# An antibody Fv against a heavy-metal-associated domain

This site asks an antibody to handle two kinds of chemistry side by side. An acidic, glycine-containing loop carries carboxylates and backbone groups that are costly to remove from water, while the neighbouring strand and helices mix hydrophobic side chains with further charges. The target is a heavy-metal-associated domain-containing protein from Aeromonadales. All structures here are predicted, and every outcome is computed from their interfaces rather than measured.

Target sequence: MKVRCDISGLDCPHCAAKLEGLLQKEFAGANLNFAMGSLVLDVNGDGDEEEIVAAAQKIADGFEDGISIELRD

Starting Fv: VH: QVQLVQSGAEVKKPGASVKVSCKASGYSFTVHYIHWVRQAPGQGLEWMGRILVIVGIAKYAPRLQDRVTMTRDTSTSTVYMELSSLRSEDTAVYYCARYSINILDPEQVWGQGTTVTVSS VL: DVVMTQSPLSLPVTLGQPASISCKSSQSLVSSEGNTYLNWFQQRPGQSPRRLIYKMSNRDSGVPDRFSGSGSGTDFTLKISRVEAEDVGVYYCMQSLQTPHTFGQGTRLEIK

Here is the predicted structure of the unmutated complex.
Amino acid sequence: MKVRCDISGLDCPHCAAKLEGLLQKEFAGANLNFAMGSLVLDVNGDGDEEEIVAAAQKIADGFEDGISIELRD
Amino acid sequence: QVQLVQSGAEVKKPGASVKVSCKASGYSFTVHYIHWVRQAPGQGLEWMGRILVIVGIAKYAPRLQDRVTMTRDTSTSTVYMELSSLRSEDTAVYYCARYSINILDPEQVWGQGTTVTVSS
Amino acid sequence: DVVMTQSPLSLPVTLGQPASISCKSSQSLVSSEGNTYLNWFQQRPGQSPRRLIYKMSNRDSGVPDRFSGSGSGTDFTLKISRVEAEDVGVYYCMQSLQTPHTFGQGTRLEIK
């Protein structure tokens, strides 16, 4: 299952790369595109998309304040 | 390597509650579901619900929703399943099971099971 | 709820021969992304269940290659190419596309 998100609040590509690395420790298929403000999480299909976004948001909160991850579609 | 270790067997009377624990050991544990599945004697498997450990959000099987609560304590890597208003039909072995959200690690781990006996 | 129906419920097999277990779902198990969320579990006597197959055809780590899964959106098959003594137990299909997750009734495999 792919969970497609909008992500905002990142200051630079380097910070985005660090956050992507943290997300990839828990979501191996995580792909963060800083320029597009997009995050794709590739997960086991027995998950709920809103719960997966909440988990990604928790990781982002531990990295830096002010980052927002929202489900797209 | 990840293991799930459950609390010991319980004997309860009808109308009581039971709380079964499921403790995880191993690495990197927060971004996963813990599922609870039970099996009455001589019967098949019944999914009871799941909890996403990192955020504590649970979802329950509709026919158990009014009696089951799932919680977690991330500091001890433990999840709990509490079933209230017990009936004789709740006599079963209760399993916790872990699913990885990580698509590159599809490994599933099961607890050893906890026997709950409800008798008058 | 998605109803999962297995057949046969009892499957005696001669050691070394193939075995096949059927599972049917009351609804398609294919997601919008094209994955099929049908799982196969094995429960040996006195043991916890273990998943053999996920997403219809993917073997879990440590599952012998004599086990294979196949199917369509509603009709699924678990095959064992050569049954061994250690394969004795009950086999369950389970759908994980939507909650509540639901299991088939189980198929008891035994050596005759």

The prefixes H: and L: mark the antibody's heavy and light chains, and target residues have no prefix. Numbering is sequential along each chain, not by an antibody scheme. Each trial modifies the incumbent, the best design so far, and is compared with it.

## CDR-H2 and its neighbours along the acidic loop

Trial 1 makes H:K59Q in CDR-H2 and comes out far behind in the prediction. The lysine forms a salt bridge with D48 in the target's acidic loop, whereas the glutamine variant has no reliable pose. Glutamine can hydrogen bond but is neutral, which suggests that the positive charge matters here.

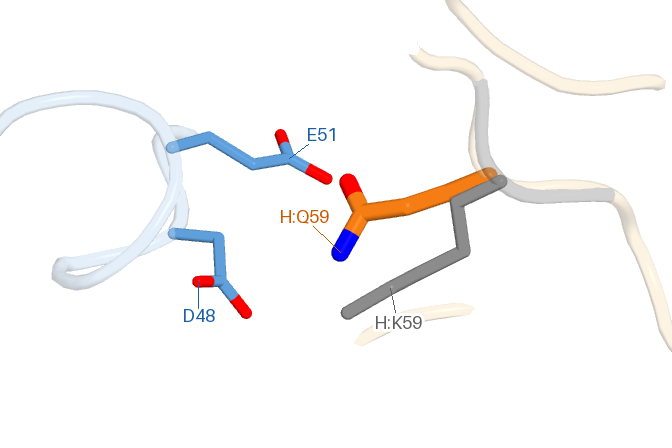
H:K59Q near target D48 and E51, overlaid on the earlier pose, with the old side chain gray, the new one orange and target residues blue. Only one of the repeated predictions is pictured each time, with dashes for its possible hydrogen bonds; the text goes by what most predictions agree on, which may be fewer bonds.

Trial 2, H:I103V in CDR-H3, finishes about level with the incumbent. Isoleucine rests against D42 on the target's strand, and the shorter valine touches D42, V43 and N44. Touching more residues brings no evident gain, so isoleucine stays.

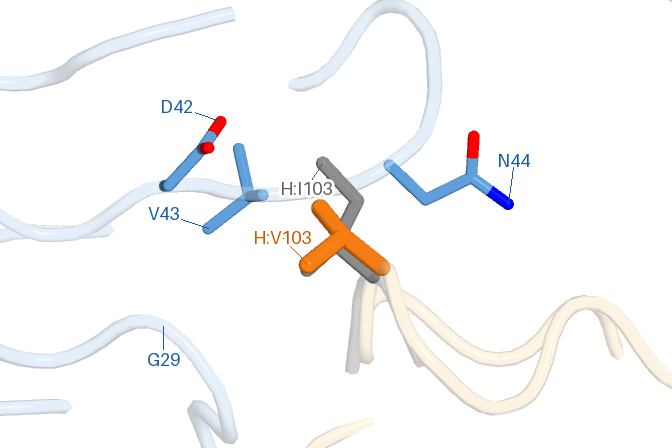
H:I103V with target G29, D42, V43 and N44.

Trial 3 combines H:Y33H, H:L52K and H:Y99L, one in each heavy-chain CDR, and the prediction puts it far behind. In the incumbent, H:Y33 lies against G47 and hydrogen bonds to E51 and the D48 backbone. H:L52 packs against E51, and H:Y99 grazes D46. The variant cannot be placed with confidence, although a lysine near E51 looks complementary. The shorter histidine may miss the tyrosine's hydrogen bonds, but the three effects cannot be separated.

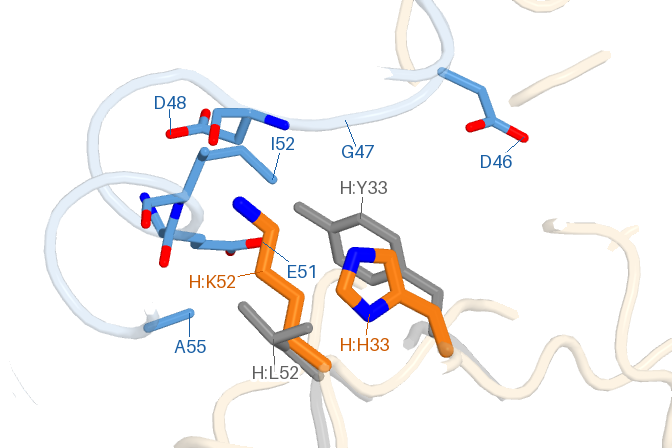
H:Y33H and H:L52K overlaid on the earlier pose, near target D46, G47, D48 and E51.

Trial 4 joins H:K59Q to L:Y37F and L:H101L, and it also falls far behind. Beforehand, H:K59 pairs with D48, L:Y37 in CDR-L1 sits against G45, and L:H101 in CDR-L3 has no steady contact. Afterwards the pose is too uncertain to read. H:K59Q causes a large setback alone, so this says little about either light-chain substitution.

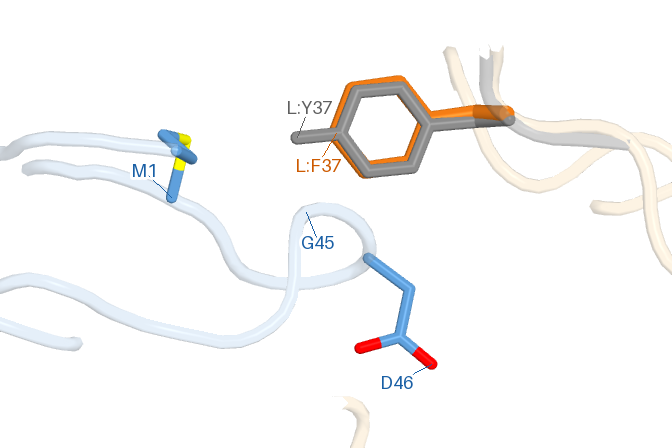
L:Y37F overlaid on the earlier pose, with target M1, G45 and D46.

## CDR-H3 and its surroundings at the target's strand

With H:S100T, trial 5 comes out behind. The serine only brushes N44, yet adding a methyl group leaves the complex without a dependable pose. That faint contact does not explain the loss, though a branched side chain may disturb the shape of CDR-H3.

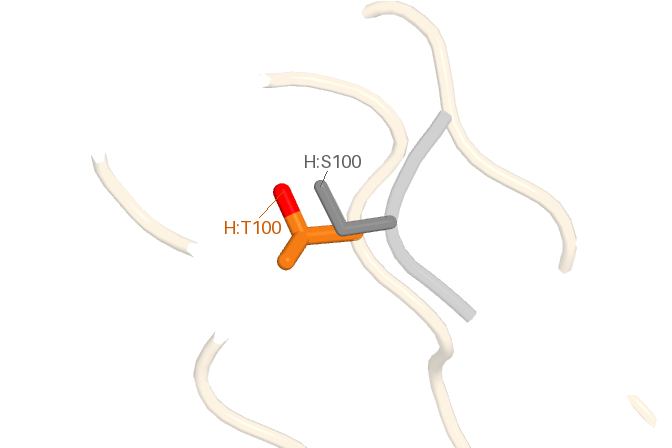
H:S100T, with no target residue close enough to be drawn.

Trial 6 makes H:I101L and comes out far ahead in the prediction. Isoleucine packs against F27, V43 and I52 while its backbone hydrogen bonds to that of N44. Leucine gives up F27 but keeps the rest. Nearby, H:N102 and H:D105 gain backbone hydrogen bonds to N44, and L:Y37 gains packing against D46.

The two side chains are isomers, so the difference lies in shape. Moving the branch away from the main chain plausibly lets CDR-H3 settle around N44 while keeping its hydrophobic anchor. This variant becomes the incumbent.

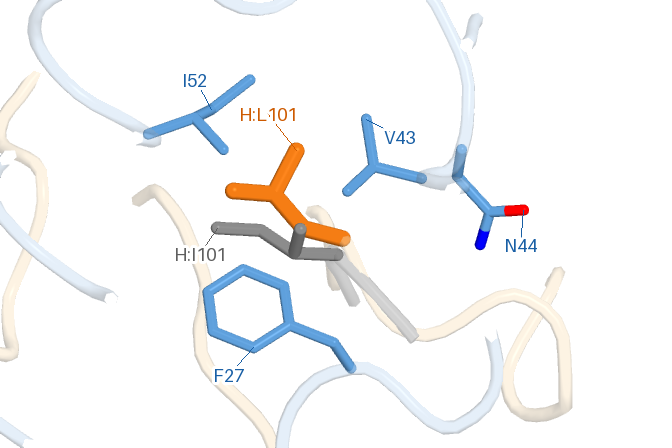
H:I101L with target F27, V43, N44 and I52.

Trial 7 brings together H:H32F, H:V55T, H:L101I and H:L104P, and lands far behind. In the incumbent, H:H32 has no steady contact, H:V55 meets A54 and K58, H:L101 meets V43 and I52, and H:L104 covers A28. No trustworthy pose emerges for the variant. Undoing trial 6 is a likely cause, though a polar threonine against the helix or a rigid proline in CDR-H3 could contribute.

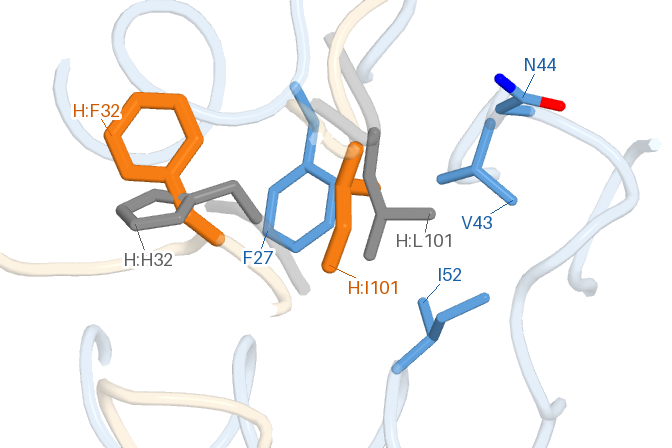
H:L101I and H:H32F with target F27, V43, N44 and I52.

In trial 8, H:I103V, H:P106K and H:Q108E leave the prediction essentially unchanged. Valine keeps the isoleucine's contacts with D42 and V43 and adds A28. H:K106 skims N44 as the proline does, and position H:108 has no steady partner either way. Elsewhere, L:S96 loses its packing against D46. Neither new charge finds a salt bridge to the target, and the set is not kept.

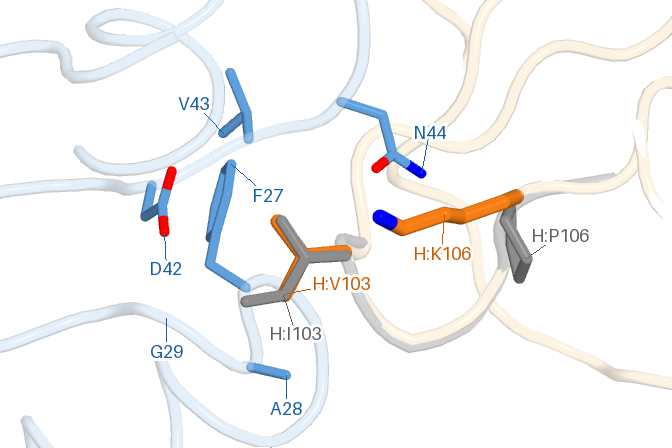
H:I103V and H:P106K near target A28, D42, V43 and N44.

Trial 9, H:L104K, ends roughly even with the incumbent. Both side chains lie against A28, presumably because lysine's methylene groups can stand in for leucine. L:E33 gains a hydrogen bond to the backbone of K2 without clear benefit, and the incumbent stands.

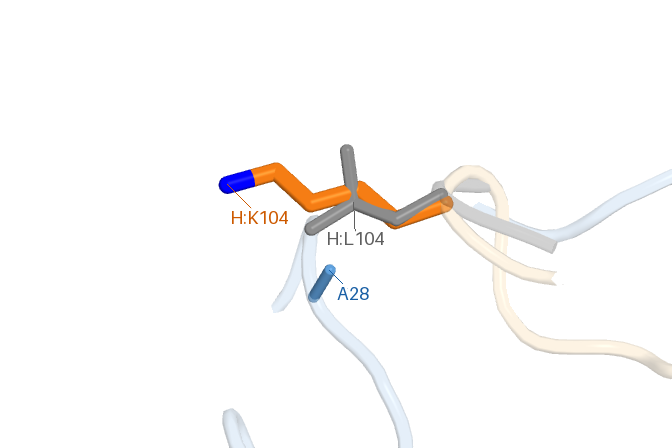
H:L104K beside target A28.

Trial 10 makes H:R50G, H:S100K and H:D105Y, and trails by a wide margin. H:R50 in CDR-H2 forms a salt bridge with E51, while H:S100 and H:D105 hydrogen bond to N44 through their backbones. The variant's placement is unresolved. Glycine cannot replace the salt bridge, and the bulkier residues may distort CDR-H3, as trial 5 also suggests for H:100. None of the three is tested alone.

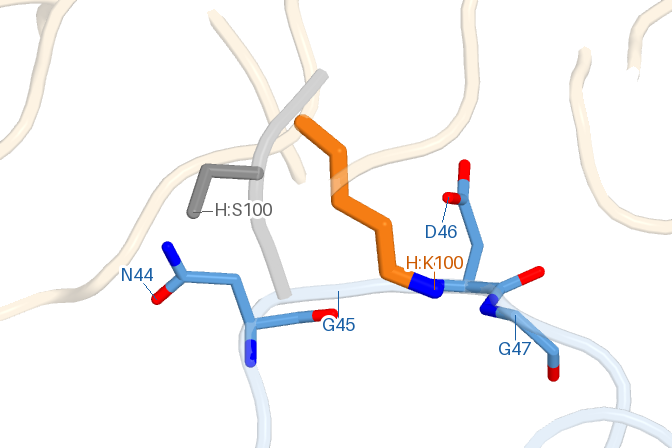
H:S100K overlaid on the earlier pose, with target N44, G45, D46 and G47.

## The helix contacts and the rim of the interface

Trial 11 carries H:T30V, H:V31W, H:I54V and H:L104F, and the prediction leaves it far behind. In CDR-H1, H:T30 grazes E26 and H:V31 fits against E26 and F27. H:I54 lies on the helix at A55, K58 and I59, and H:L104 touches A28. The variant gives no credible pose from which to read new contacts. Tryptophan may crowd its site while valine underfills the helix contact, but both are inferences.

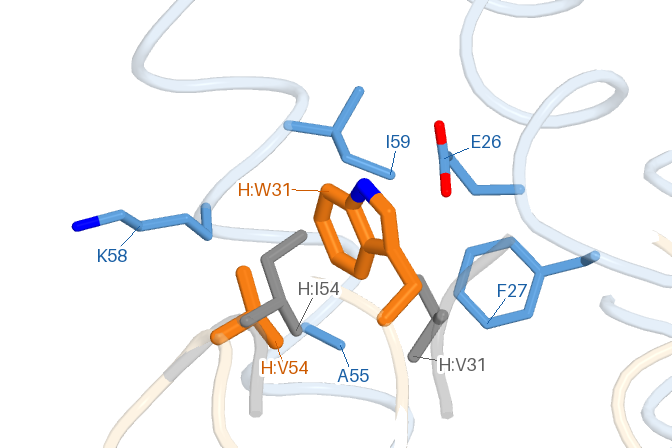
H:V31W and H:I54V with target E26, F27, A55, K58 and I59.

Trial 12 combines H:H32Y, H:L104K and L:H101Y, and comes out ahead. L:Y101 hydrogen bonds to D46, where the histidine has no steady contact. H:Y32, like its predecessor, does not consistently engage the target, and H:K104 retains A28. H:T30 gains a hydrogen bond to E26, while L:S96 loses packing against D46.

A longer side chain delivering a hydroxyl to the acidic loop is an attractive explanation, especially as H:L104K alone makes little difference. An indirect effect of H:H32Y remains possible. All three substitutions pass into the new incumbent.

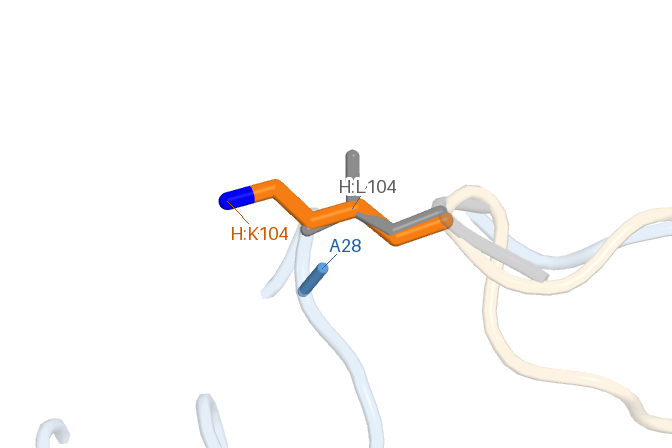
H:L104K shown with target A28.

Trial 13 makes H:V31L and falls behind in the prediction. Leucine keeps valine's packing against E26 and F27 and its backbone hydrogen bond to E26. The differences lie elsewhere: H:V55 gains A55 and H:Y99 bonds to the D46 backbone, but H:I54 loses K58, and H:R72 comes close to that same lysine. The larger residue may shift the heavy chain enough to bring these positive charges together. Valine stays.

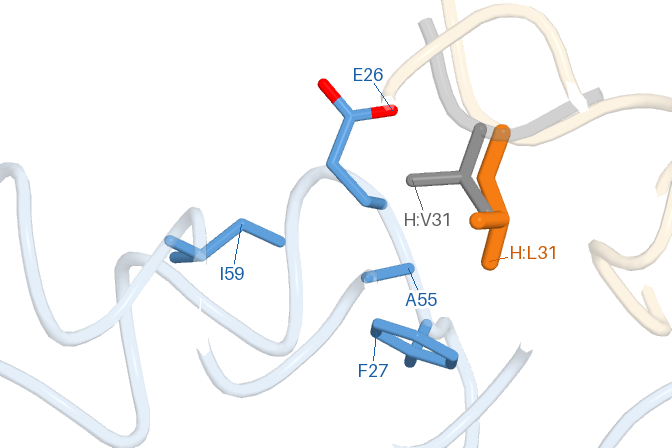
H:V31L with target E26, F27, A55 and I59.

For H:S28T, trial 14, the result is a near tie. Neither serine nor threonine makes a lasting target contact at this CDR-H1 position, consistent with an extra methyl group having little effect. The incumbent is unchanged.

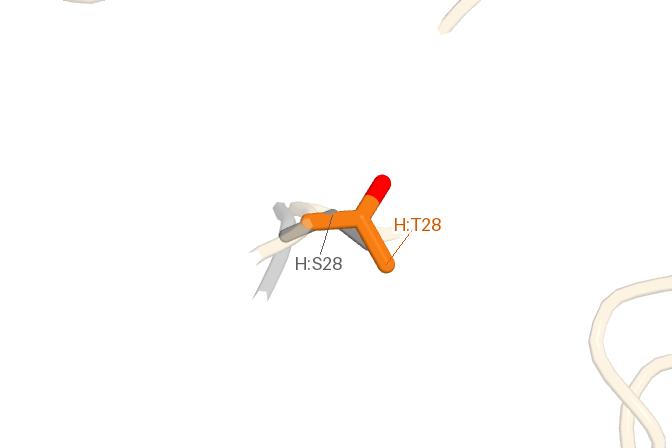
H:S28T, with no target residue within drawing distance.

Trial 15 introduces H:I54F, H:V55I and L:Y101P, and finishes behind. Phenylalanine keeps A55, K58 and I59 and adds a backbone hydrogen bond to K58, while H:I55 adds A55 to its contacts with A54 and K58. However, proline loses the hydrogen bond to D46, L:Y37 loses its packing and hydrogen bond at G45, and L:E33 leaves M1. H:R72 again approaches K58. The added helix contacts apparently do not offset these costs, and the set is dropped.

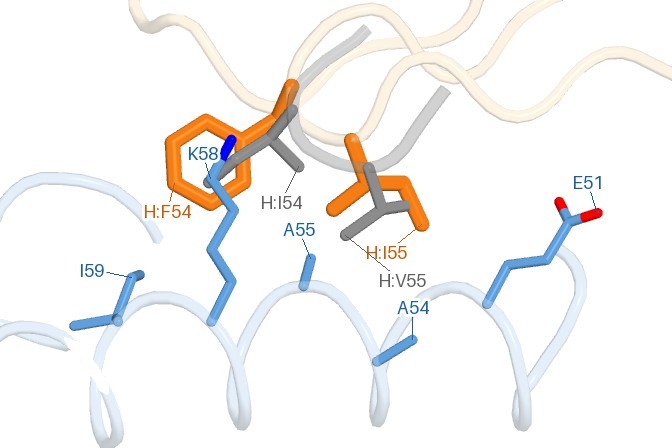
H:I54F and H:V55I with target E51, A54, A55, K58 and I59.

Trial 16 makes H:S28T, H:P106T, L:N35D and L:L97F, and the prediction places it ahead. None of the new residues holds a steady target contact, and the faint touches of H:P106 on N44 and L:L97 on D46 disappear. Instead, L:S96 regains packing against D46, and L:Y101 gains a hydrogen bond to the D46 backbone. The benefit seems indirect, perhaps through repositioning of CDR-L3. H:S28T alone changes little, and the other substitutions are not isolated. All four are kept.

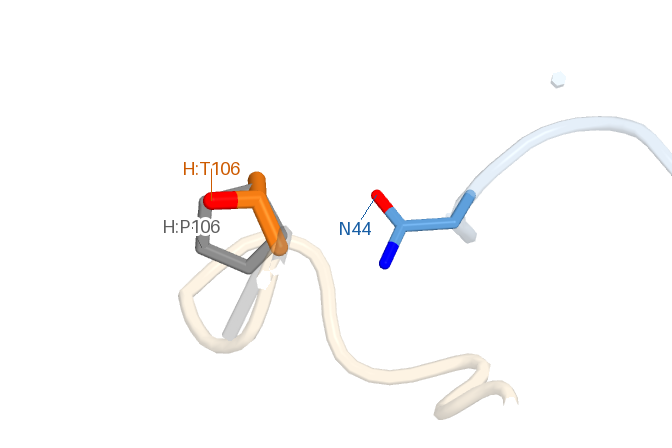
H:P106T with target N44.

## The whole interface

The design from trial 16 is the best overall and comes out far ahead of the start, with a confidently predicted interface. It carries H:S28T, H:H32Y, H:I101L, H:L104K, H:P106T, L:N35D, L:L97F and L:H101Y.

Final Fv: VH: QVQLVQSGAEVKKPGASVKVSCKASGYTFTVYYIHWVRQAPGQGLEWMGRILVIVGIAKYAPRLQDRVTMTRDTSTSTVYMELSSLRSEDTAVYYCARYSLNIKDTEQVWGQGTTVTVSS VL: DVVMTQSPLSLPVTLGQPASISCKSSQSLVSSEGDTYLNWFQQRPGQSPRRLIYKMSNRDSGVPDRFSGSGSGTDFTLKISRVEAEDVGVYYCMQSFQTPYTFGQGTRLEIK

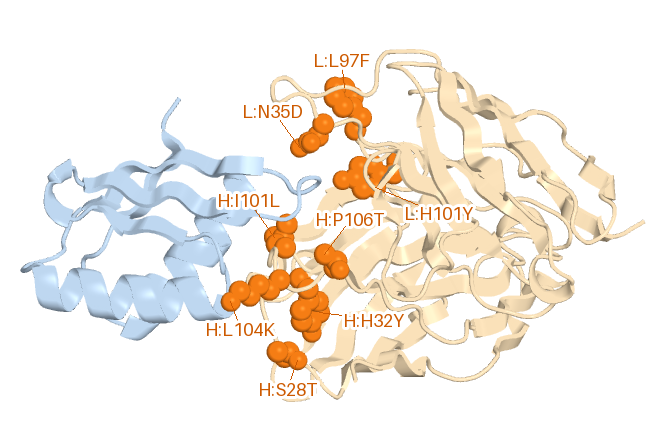
The final complex, with the target pale blue, the binder pale orange and side chains that differ from the start as orange spheres.

The predictions favor a hydrophobic anchor surrounded by well-placed polar groups. The clearest preference is for leucine over isoleucine at H:101, against V43 and I52, with the backbones of H:100, H:101, H:102 and H:105 hydrogen bonding to N44. A small serine is favored at H:100. The neighbouring positions are more tolerant: H:103 accepts isoleucine or valine, and H:104 leucine or lysine.

On the acidic surface, the predictions favor positive charges and hydroxyl donors. H:K59 pairs with D48 and H:R50 with E51, while tyrosines at H:33, H:99, L:37 and L:101 hydrogen bond along the stretch from G45 to E51. Of these, only H:K59 is tested alone, so the others rest on modelled contacts and combined substitutions.

Against the helices, the favored side chains are aliphatic and moderate in size: valine at H:31 and H:55, and isoleucine at H:54. The computed results argue against removing the salt bridges, enlarging H:31 or H:100, or adding bulk against the helix while giving up the light chain's hydrogen bonds to the acidic loop.